# Tuning a minibinder against a pineapple gag domain, round by round

The target is a retrotransposon gag domain-containing protein from pineapple (Ananas comosus), possibly just one domain of it. The binder is a helical miniprotein of 67 residues.

Target sequence: MEAWLSAMEALFEDIYTLEKDKVRLAAHCLEGPARSWWTRVKSGRSLDPATMTWEAFREILLMEYFSESDKRKIKEDIRKLRQGSRTVREYEREFSHMVNCVPGLVHGDRDRAEVFEHGLRPEIFKTVHAPRLKTYEEVLDRVLWIERGNAIAREERERDKDREKSKKQPAGGSAGQSSSKRPIRA

Starting binder: SKPPEEMTLHEILDRLLEMRRRGDLSHPAHGRRIPAEYKRALARRFRAMGDEELADYMRILAERAEQ

All structures and outcomes here come from computer prediction, and real binding may differ.

The binder's first helix lies along the target from Ala7 to Asp14 and reaches target His28 and Glu31. Its second helix meets target Leu25 and His28, and the following loop pairs with target Arg24. Its third helix covers target Ile15, Tyr16 and Leu25. Each round makes one or more replacements in the best design so far and is compared with that design.

## Round 1: position 61

Isoleucine goes in place of Leu61, a third-helix residue resting against the target's Ile15. Computed binding is essentially unchanged, and the starting design stays.

Ile61 touches the same residue. Elsewhere, a few contacts form and binder Arg20 loses its salt bridge to target Asp14. Either hydrophobic shape seems to serve here.

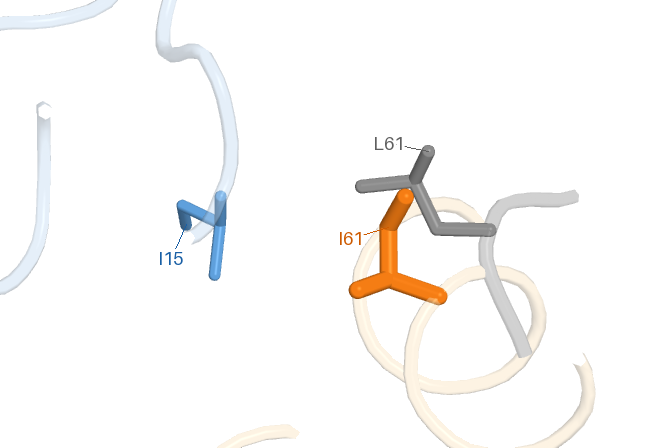
Isoleucine in place of Leu61 beside target Ile15, with the old side chain gray, the new one orange and target residues blue. Here and below, any dashes link polar atoms that lie close in one sampled model; a bond that most other predictions lack is treated as absent in the text.

## Round 2: position 17

In the first helix, alanine goes in place of Leu17, which leans on the target's Ala7. The design is predicted to bind far better and becomes the best design so far.

Ala17 makes no lasting contact with the target, so new contacts cannot explain the gain. Perhaps leucine crowded the two helices, and a small, helix-friendly residue lets them settle together.

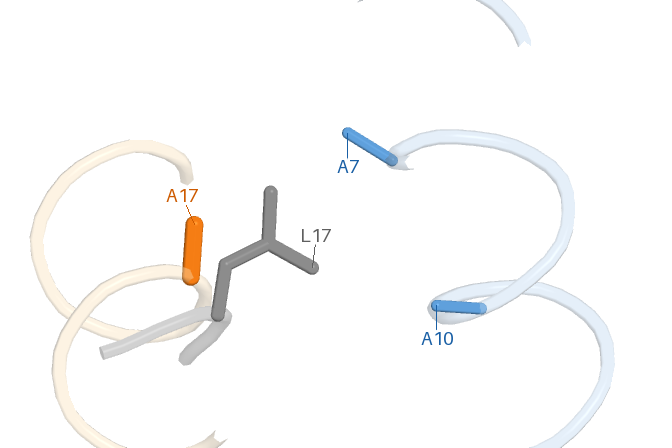
Alanine in place of Leu17, with target Ala7 and Ala10.

## Round 3: positions 49 and 58

Leucine goes in place of Met49, which touches the target's His28 from the second helix, and tyrosine in place of Met58, which touches target Ile15 from the third. The modelled interface improves, and both replacements are carried forward.

Leu49 keeps the contact with His28. Tyr58 lies against target Ile15 and Leu25 and hydrogen-bonds to target Thr17 and the Ile15 backbone, while neighboring binder Tyr57 gives up its bond to that backbone. Tyrosine plausibly suits a hydrophobic patch with a polar rim, although this round cannot divide the credit between the replacements.

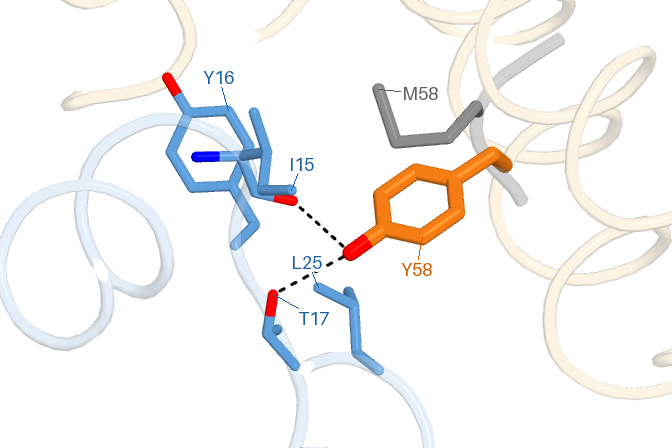
Tyrosine in place of Met58, with target Ile15, Tyr16, Thr17 and Leu25.

## Round 4: position 58

Phenylalanine in place of Tyr58 removes only the hydroxyl from the side chain that meets the target's Ile15, Thr17 and Leu25. Computed binding goes down sharply, so tyrosine stays.

The ring still touches Ile15 and Leu25, but its hydrogen bonds are gone, and binder Leu42 slips off Ile15. Binder Tyr57 regains its bond to the Ile15 backbone without making up the loss. The hydroxyl appears to be an important anchor.

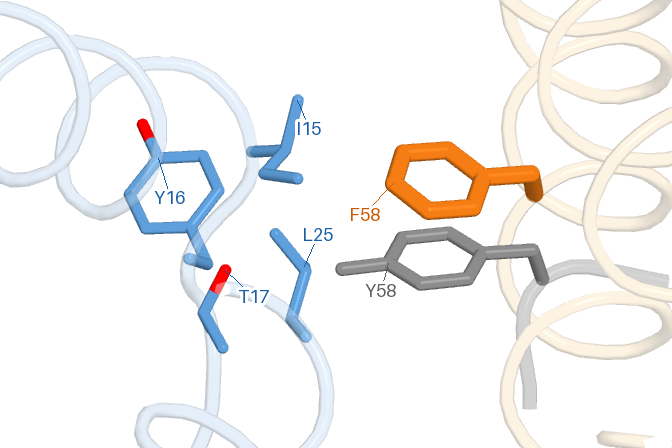
Phenylalanine in place of Tyr58, with target Ile15, Tyr16, Thr17 and Leu25.

## Round 5: position 13

Valine goes in place of Leu13, a first-helix residue touching the target's Leu11 and Cys29. This replacement is predicted to be helpful and is kept.

Val13 touches only Leu11, while binder Leu9 now reaches Cys29. As at position 17, a shorter side chain may let this helix sit more comfortably.

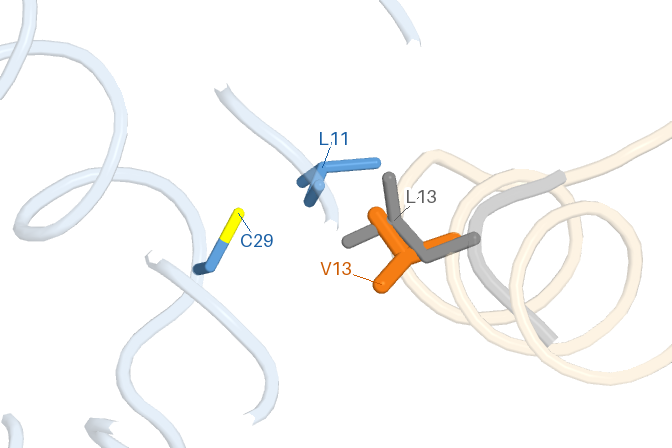
Valine in place of Leu13, with target Leu11 and Cys29.

## Round 6: position 10

Glutamine goes in place of His10, which lies against the target's Glu31 from the first helix and hydrogen-bonds to it. The change is predicted to be harmless but brings no gain, so histidine remains.

Gln10 touches Glu31 without the hydrogen bond, and binder Arg20 gains a bond to the target's Ala10 backbone. The bond to Glu31 seems dispensable.

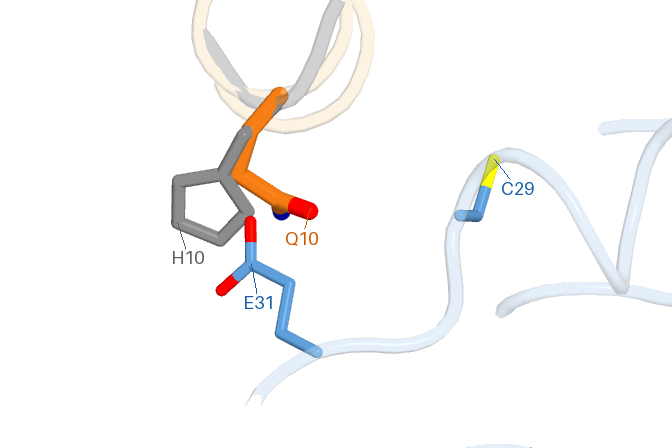
Glutamine in place of His10, with target Cys29 and Glu31.

## Round 7: position 58

Aspartate goes in place of Tyr58, the residue that spans the target's Ile15 and Leu25 and bonds to its Thr17. The variant is predicted to bind much worse and is dropped.

No reliable bound arrangement emerges. Aspartate probably falls short of tyrosine's partners while putting a charge against hydrophobic side chains. Together with round 4, this suggests that neither a ring alone nor a short polar group is enough.

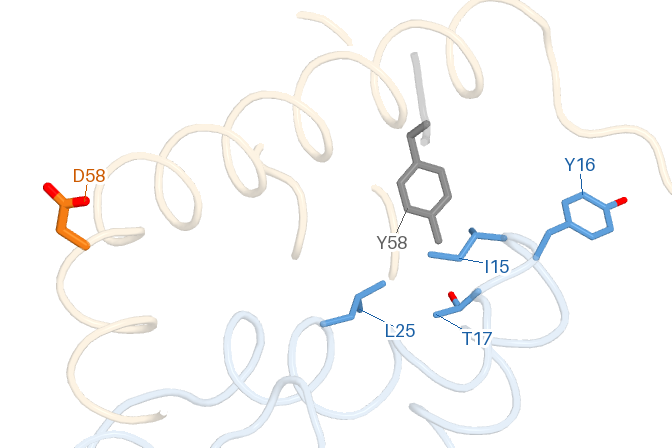
Aspartate in place of Tyr58, laid onto the earlier design's pose, with target Ile15, Tyr16, Thr17 and Leu25.

## Round 8: positions 20, 42 and 53

This round puts histidine in place of Arg20, lysine in place of Leu42 and aspartate in place of Glu53. Arg20, in the first helix, forms salt bridges with the target's Glu13 and Asp14. Leu42, in the second, touches target Ile15, and Glu53, in the third, pairs with target Arg24. The combination is computed to be highly unfavorable and is discarded.

The binder's placement becomes uncertain. Lost salt bridges, a charge beside Ile15 and a shorter reach toward Arg24 could each contribute.

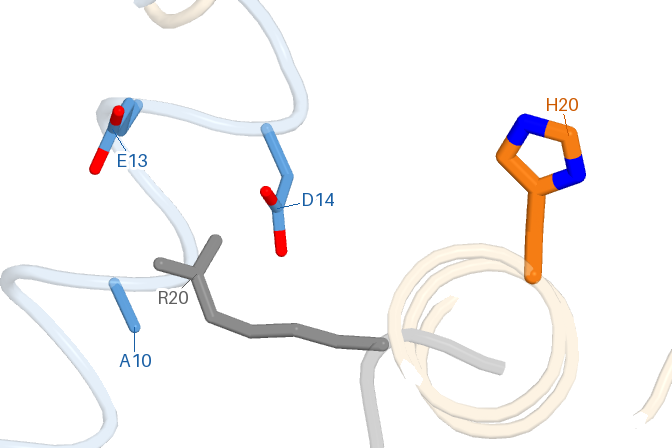
Histidine in place of Arg20, laid onto the earlier design's pose, with target Ala10, Glu13 and Asp14.

## Round 9: position 25

Methionine goes in place of the binder's Leu25, a loop residue touching the target's Asp14. Computed binding holds steady, and leucine is retained.

Met25 makes the same contact, suggesting that the exact shape matters little here.

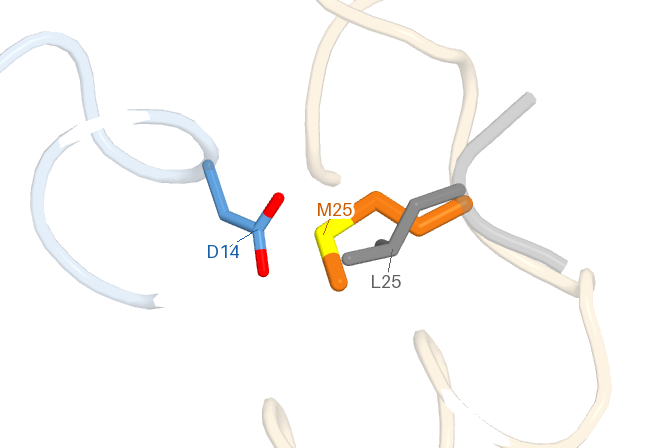
Methionine in place of binder Leu25, with target Asp14.

## Round 10: positions 10, 16 and 34

The first helix takes asparagine in place of His10, which bonds to the target's Glu31, and isoleucine in place of Leu16, which touches target Leu11. A loop takes valine in place of Ile34, which touches target Ile15. The result is predicted to bind better and becomes the best design so far.

Asn10 keeps a hydrogen bond to Glu31 and adds one to the target's Cys29 backbone. Ile16 and Val34 keep the old contacts, and both also touch target Asp14. The fit may be snugger, but no single replacement can be credited.

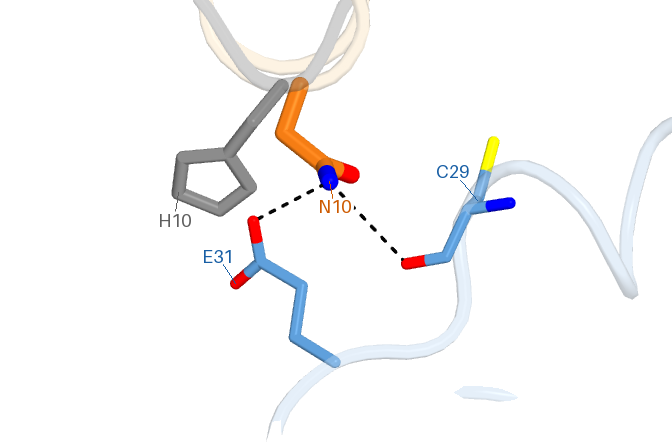
Asparagine in place of His10, with target Cys29 and Glu31.

## Round 11: position 51

Proline goes in place of Asp51, the loop residue that forms a salt bridge with the target's Arg24 and a hydrogen bond with its His28. The modelled interface deteriorates severely, and aspartate stays.

The prediction offers no dependable pose. Proline can make neither interaction, and its rigid ring may also distort the loop leading into the third helix.

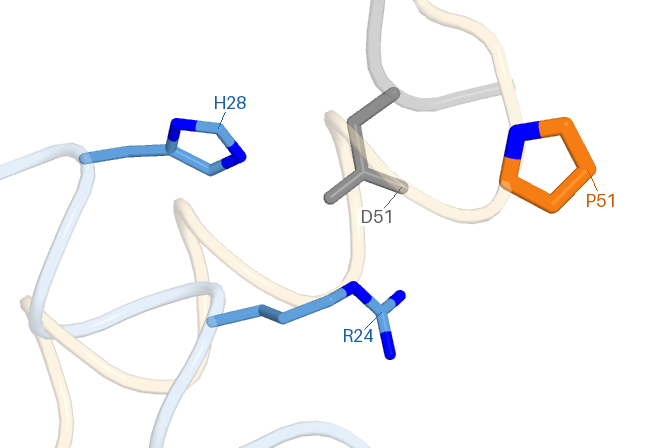
Proline in place of Asp51, laid onto the earlier design's pose, with target Arg24 and His28.

## Round 12: positions 20, 34 and 49

Here threonine goes in place of Arg20, the partner of the target's Glu13 and Asp14. With it come phenylalanine in place of Val34, which touches target Asp14 and Ile15, and isoleucine in place of Leu49, which touches target His28. Computed binding goes down, and none of them is kept.

Thr20 hydrogen-bonds to Asp14 but forms no salt bridges. Phe34 touches target Ile15 and Tyr16 and leaves Asp14, while Ile49 stays on His28. The lost positive charge is a plausible cause, though the bulkier loop residue may share the blame.

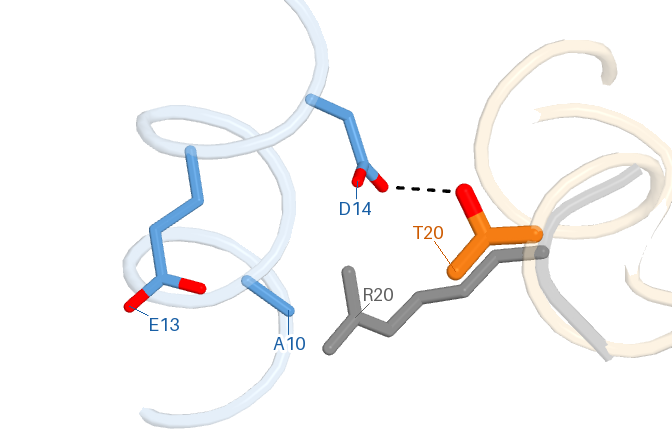
Threonine in place of Arg20, with target Ala10, Glu13 and Asp14.

## Round 13: positions 20, 34 and 51

The replacements are tryptophan in place of Arg20, lysine in place of Val34 and glutamate in place of Asp51. The old residues meet the target's Glu13 and Asp14, its Asp14 and Ile15, and its Arg24 and His28, respectively. Together the changes are predicted to be very harmful, and they are set aside.

No convincing complex forms. Tryptophan cannot make arginine's salt bridges, lysine brings a charge near Ile15, and glutamate may be too long for the loop's contacts. Their separate effects are unknown.

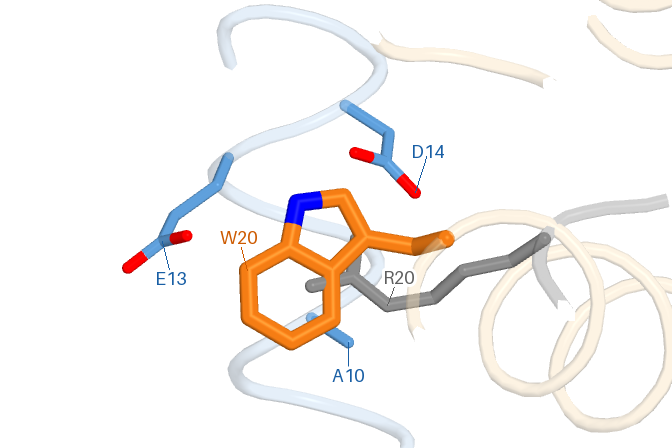
Tryptophan in place of Arg20, with target Ala10, Glu13 and Asp14.

## Round 14: positions 53 and 54

The third helix takes lysine in place of Glu53, which pairs with the target's Arg24 but also sits near its like-charged Asp21. It also takes glutamate in place of Leu54, which rests on target Asp21 and Leu25. This pair is computed to be strongly unfavorable and is not adopted.

The binder cannot be placed reliably. Lys53 would probably repel Arg24, while Glu54 would put a negative charge beside both Asp21 and the hydrophobic Leu25.

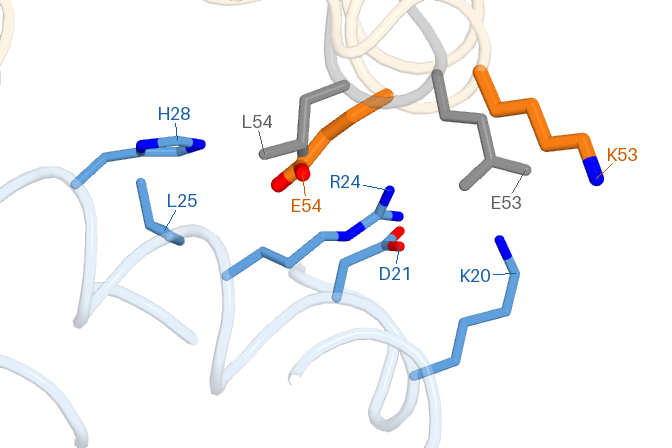
Lysine in place of Glu53 and glutamate in place of Leu54, with target Lys20, Asp21, Arg24, Leu25 and His28.

## Round 15: positions 16, 49 and 53

Threonine goes in place of Ile16, which touches the target's Leu11 and Asp14. It is joined by tryptophan in place of Leu49, next to target His28, and aspartate in place of Glu53, a partner of target Arg24. The variant is predicted to bind far worse, leaving the best design so far unchanged.

Thr16 keeps only Leu11, and Asp53 hardly reaches Arg24. Trp49 still meets His28, but binder Asp51 no longer lies against that residue, and Tyr58 loses its bond to the target's Ile15 backbone. Several weakened contacts probably add up.

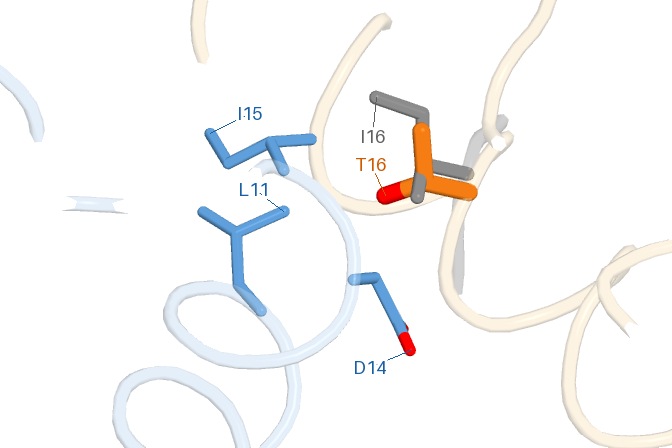
Threonine in place of Ile16, with target Leu11, Asp14 and Ile15.

## Round 16: positions 4, 9 and 58

Valine goes in place of Pro4, a loop residue with no regular target contact. Isoleucine goes in place of Leu9, which touches the target's His28 and Cys29 from the first helix, and phenylalanine in place of Tyr58, which bonds to target Ile15 and Thr17. Computed binding goes down steeply, and the variant is dropped.

Val4 also stays clear of the target, and Ile9 only grazes its partners. Phe58 touches just Ile15, without hydrogen bonds. Round 4 suggests that the missing hydroxyl could account for a large loss by itself, so the other replacements are hard to judge.

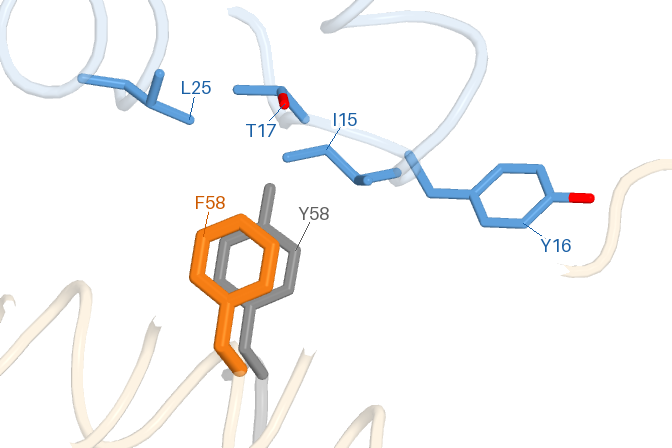
Phenylalanine in place of Tyr58, with target Ile15, Tyr16, Thr17 and Leu25.

## Round 17: position 10

Glutamine goes in place of Asn10, which hydrogen-bonds to the target's Glu31 and Cys29 backbone. The modelled interface is about as good as before, and asparagine stays.

Gln10 merely touches Glu31, and a few contacts shift elsewhere. Since losing the hydrogen bonds costs so little, the gain in round 10 may owe more to positions 16 and 34.

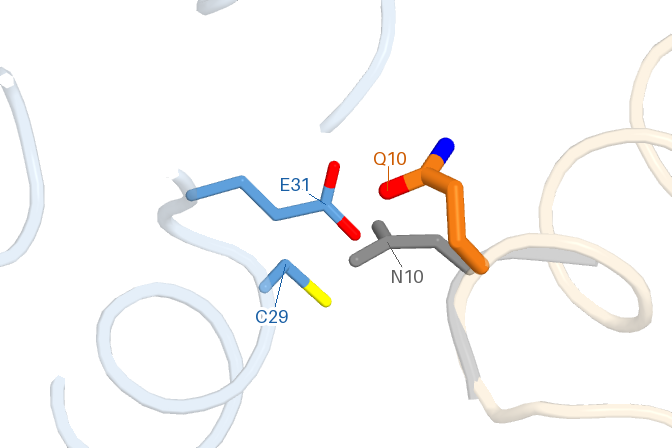
Glutamine in place of Asn10, with target Cys29 and Glu31.

## The resulting design

The best design overall comes from round 10. It differs from the start by Asn10, Val13, Ile16, Ala17, Val34, Leu49 and Tyr58. It is predicted to bind far better than the starting design, and its interface is modelled with confidence.

Final binder: SKPPEEMTLNEIVDRIAEMRRRGDLSHPAHGRRVPAEYKRALARRFRALGDEELADYYRILAERAEQ

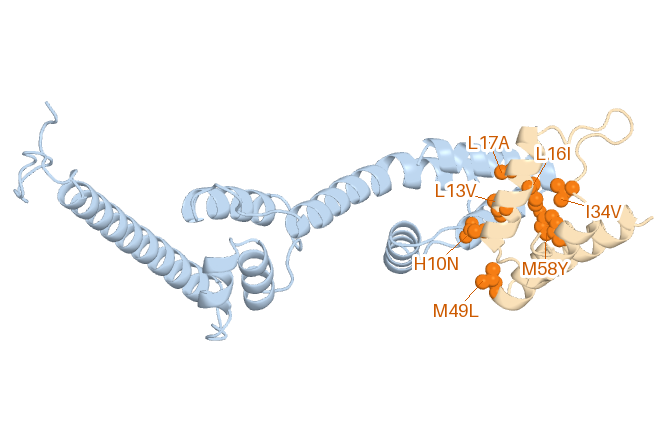
The whole final complex, with the target pale blue, the binder pale orange and the side chains that differ from the start as orange spheres.

## What this target wants from a binder

The predictions favor tyrosine at binder position 58, with its ring on the target's Ile15 and Leu25 and its hydroxyl available to target Thr17 and the Ile15 backbone. They also favor small side chains along the first helix: alanine at 17 and valine at 13.

Charges should complement the target. Binder Asp51 and Glu53 face target Arg24, with Asp51 also bonding to target His28, and binder Arg20 faces target Glu13 and Asp14. Around them, the favored design has medium-sized hydrophobic residues at binder positions 9, 16, 34, 42, 49 and 54, with Phe46 and Tyr57 adding aromatic contacts. Of these charged and supporting positions, only 51 was changed alone, so the evidence for the rest is less direct. Binder positions 10, 25 and 61 tolerate the similar residues tried.

The predictions argue against phenylalanine or aspartate at 58, proline at 51 and leucine at 17. More tentatively, they discourage removing the charge at 20, shortening the side chain or reversing the charge at 53, and placing charges at 34, 42 or 54, beside the target's Ile15 and Leu25.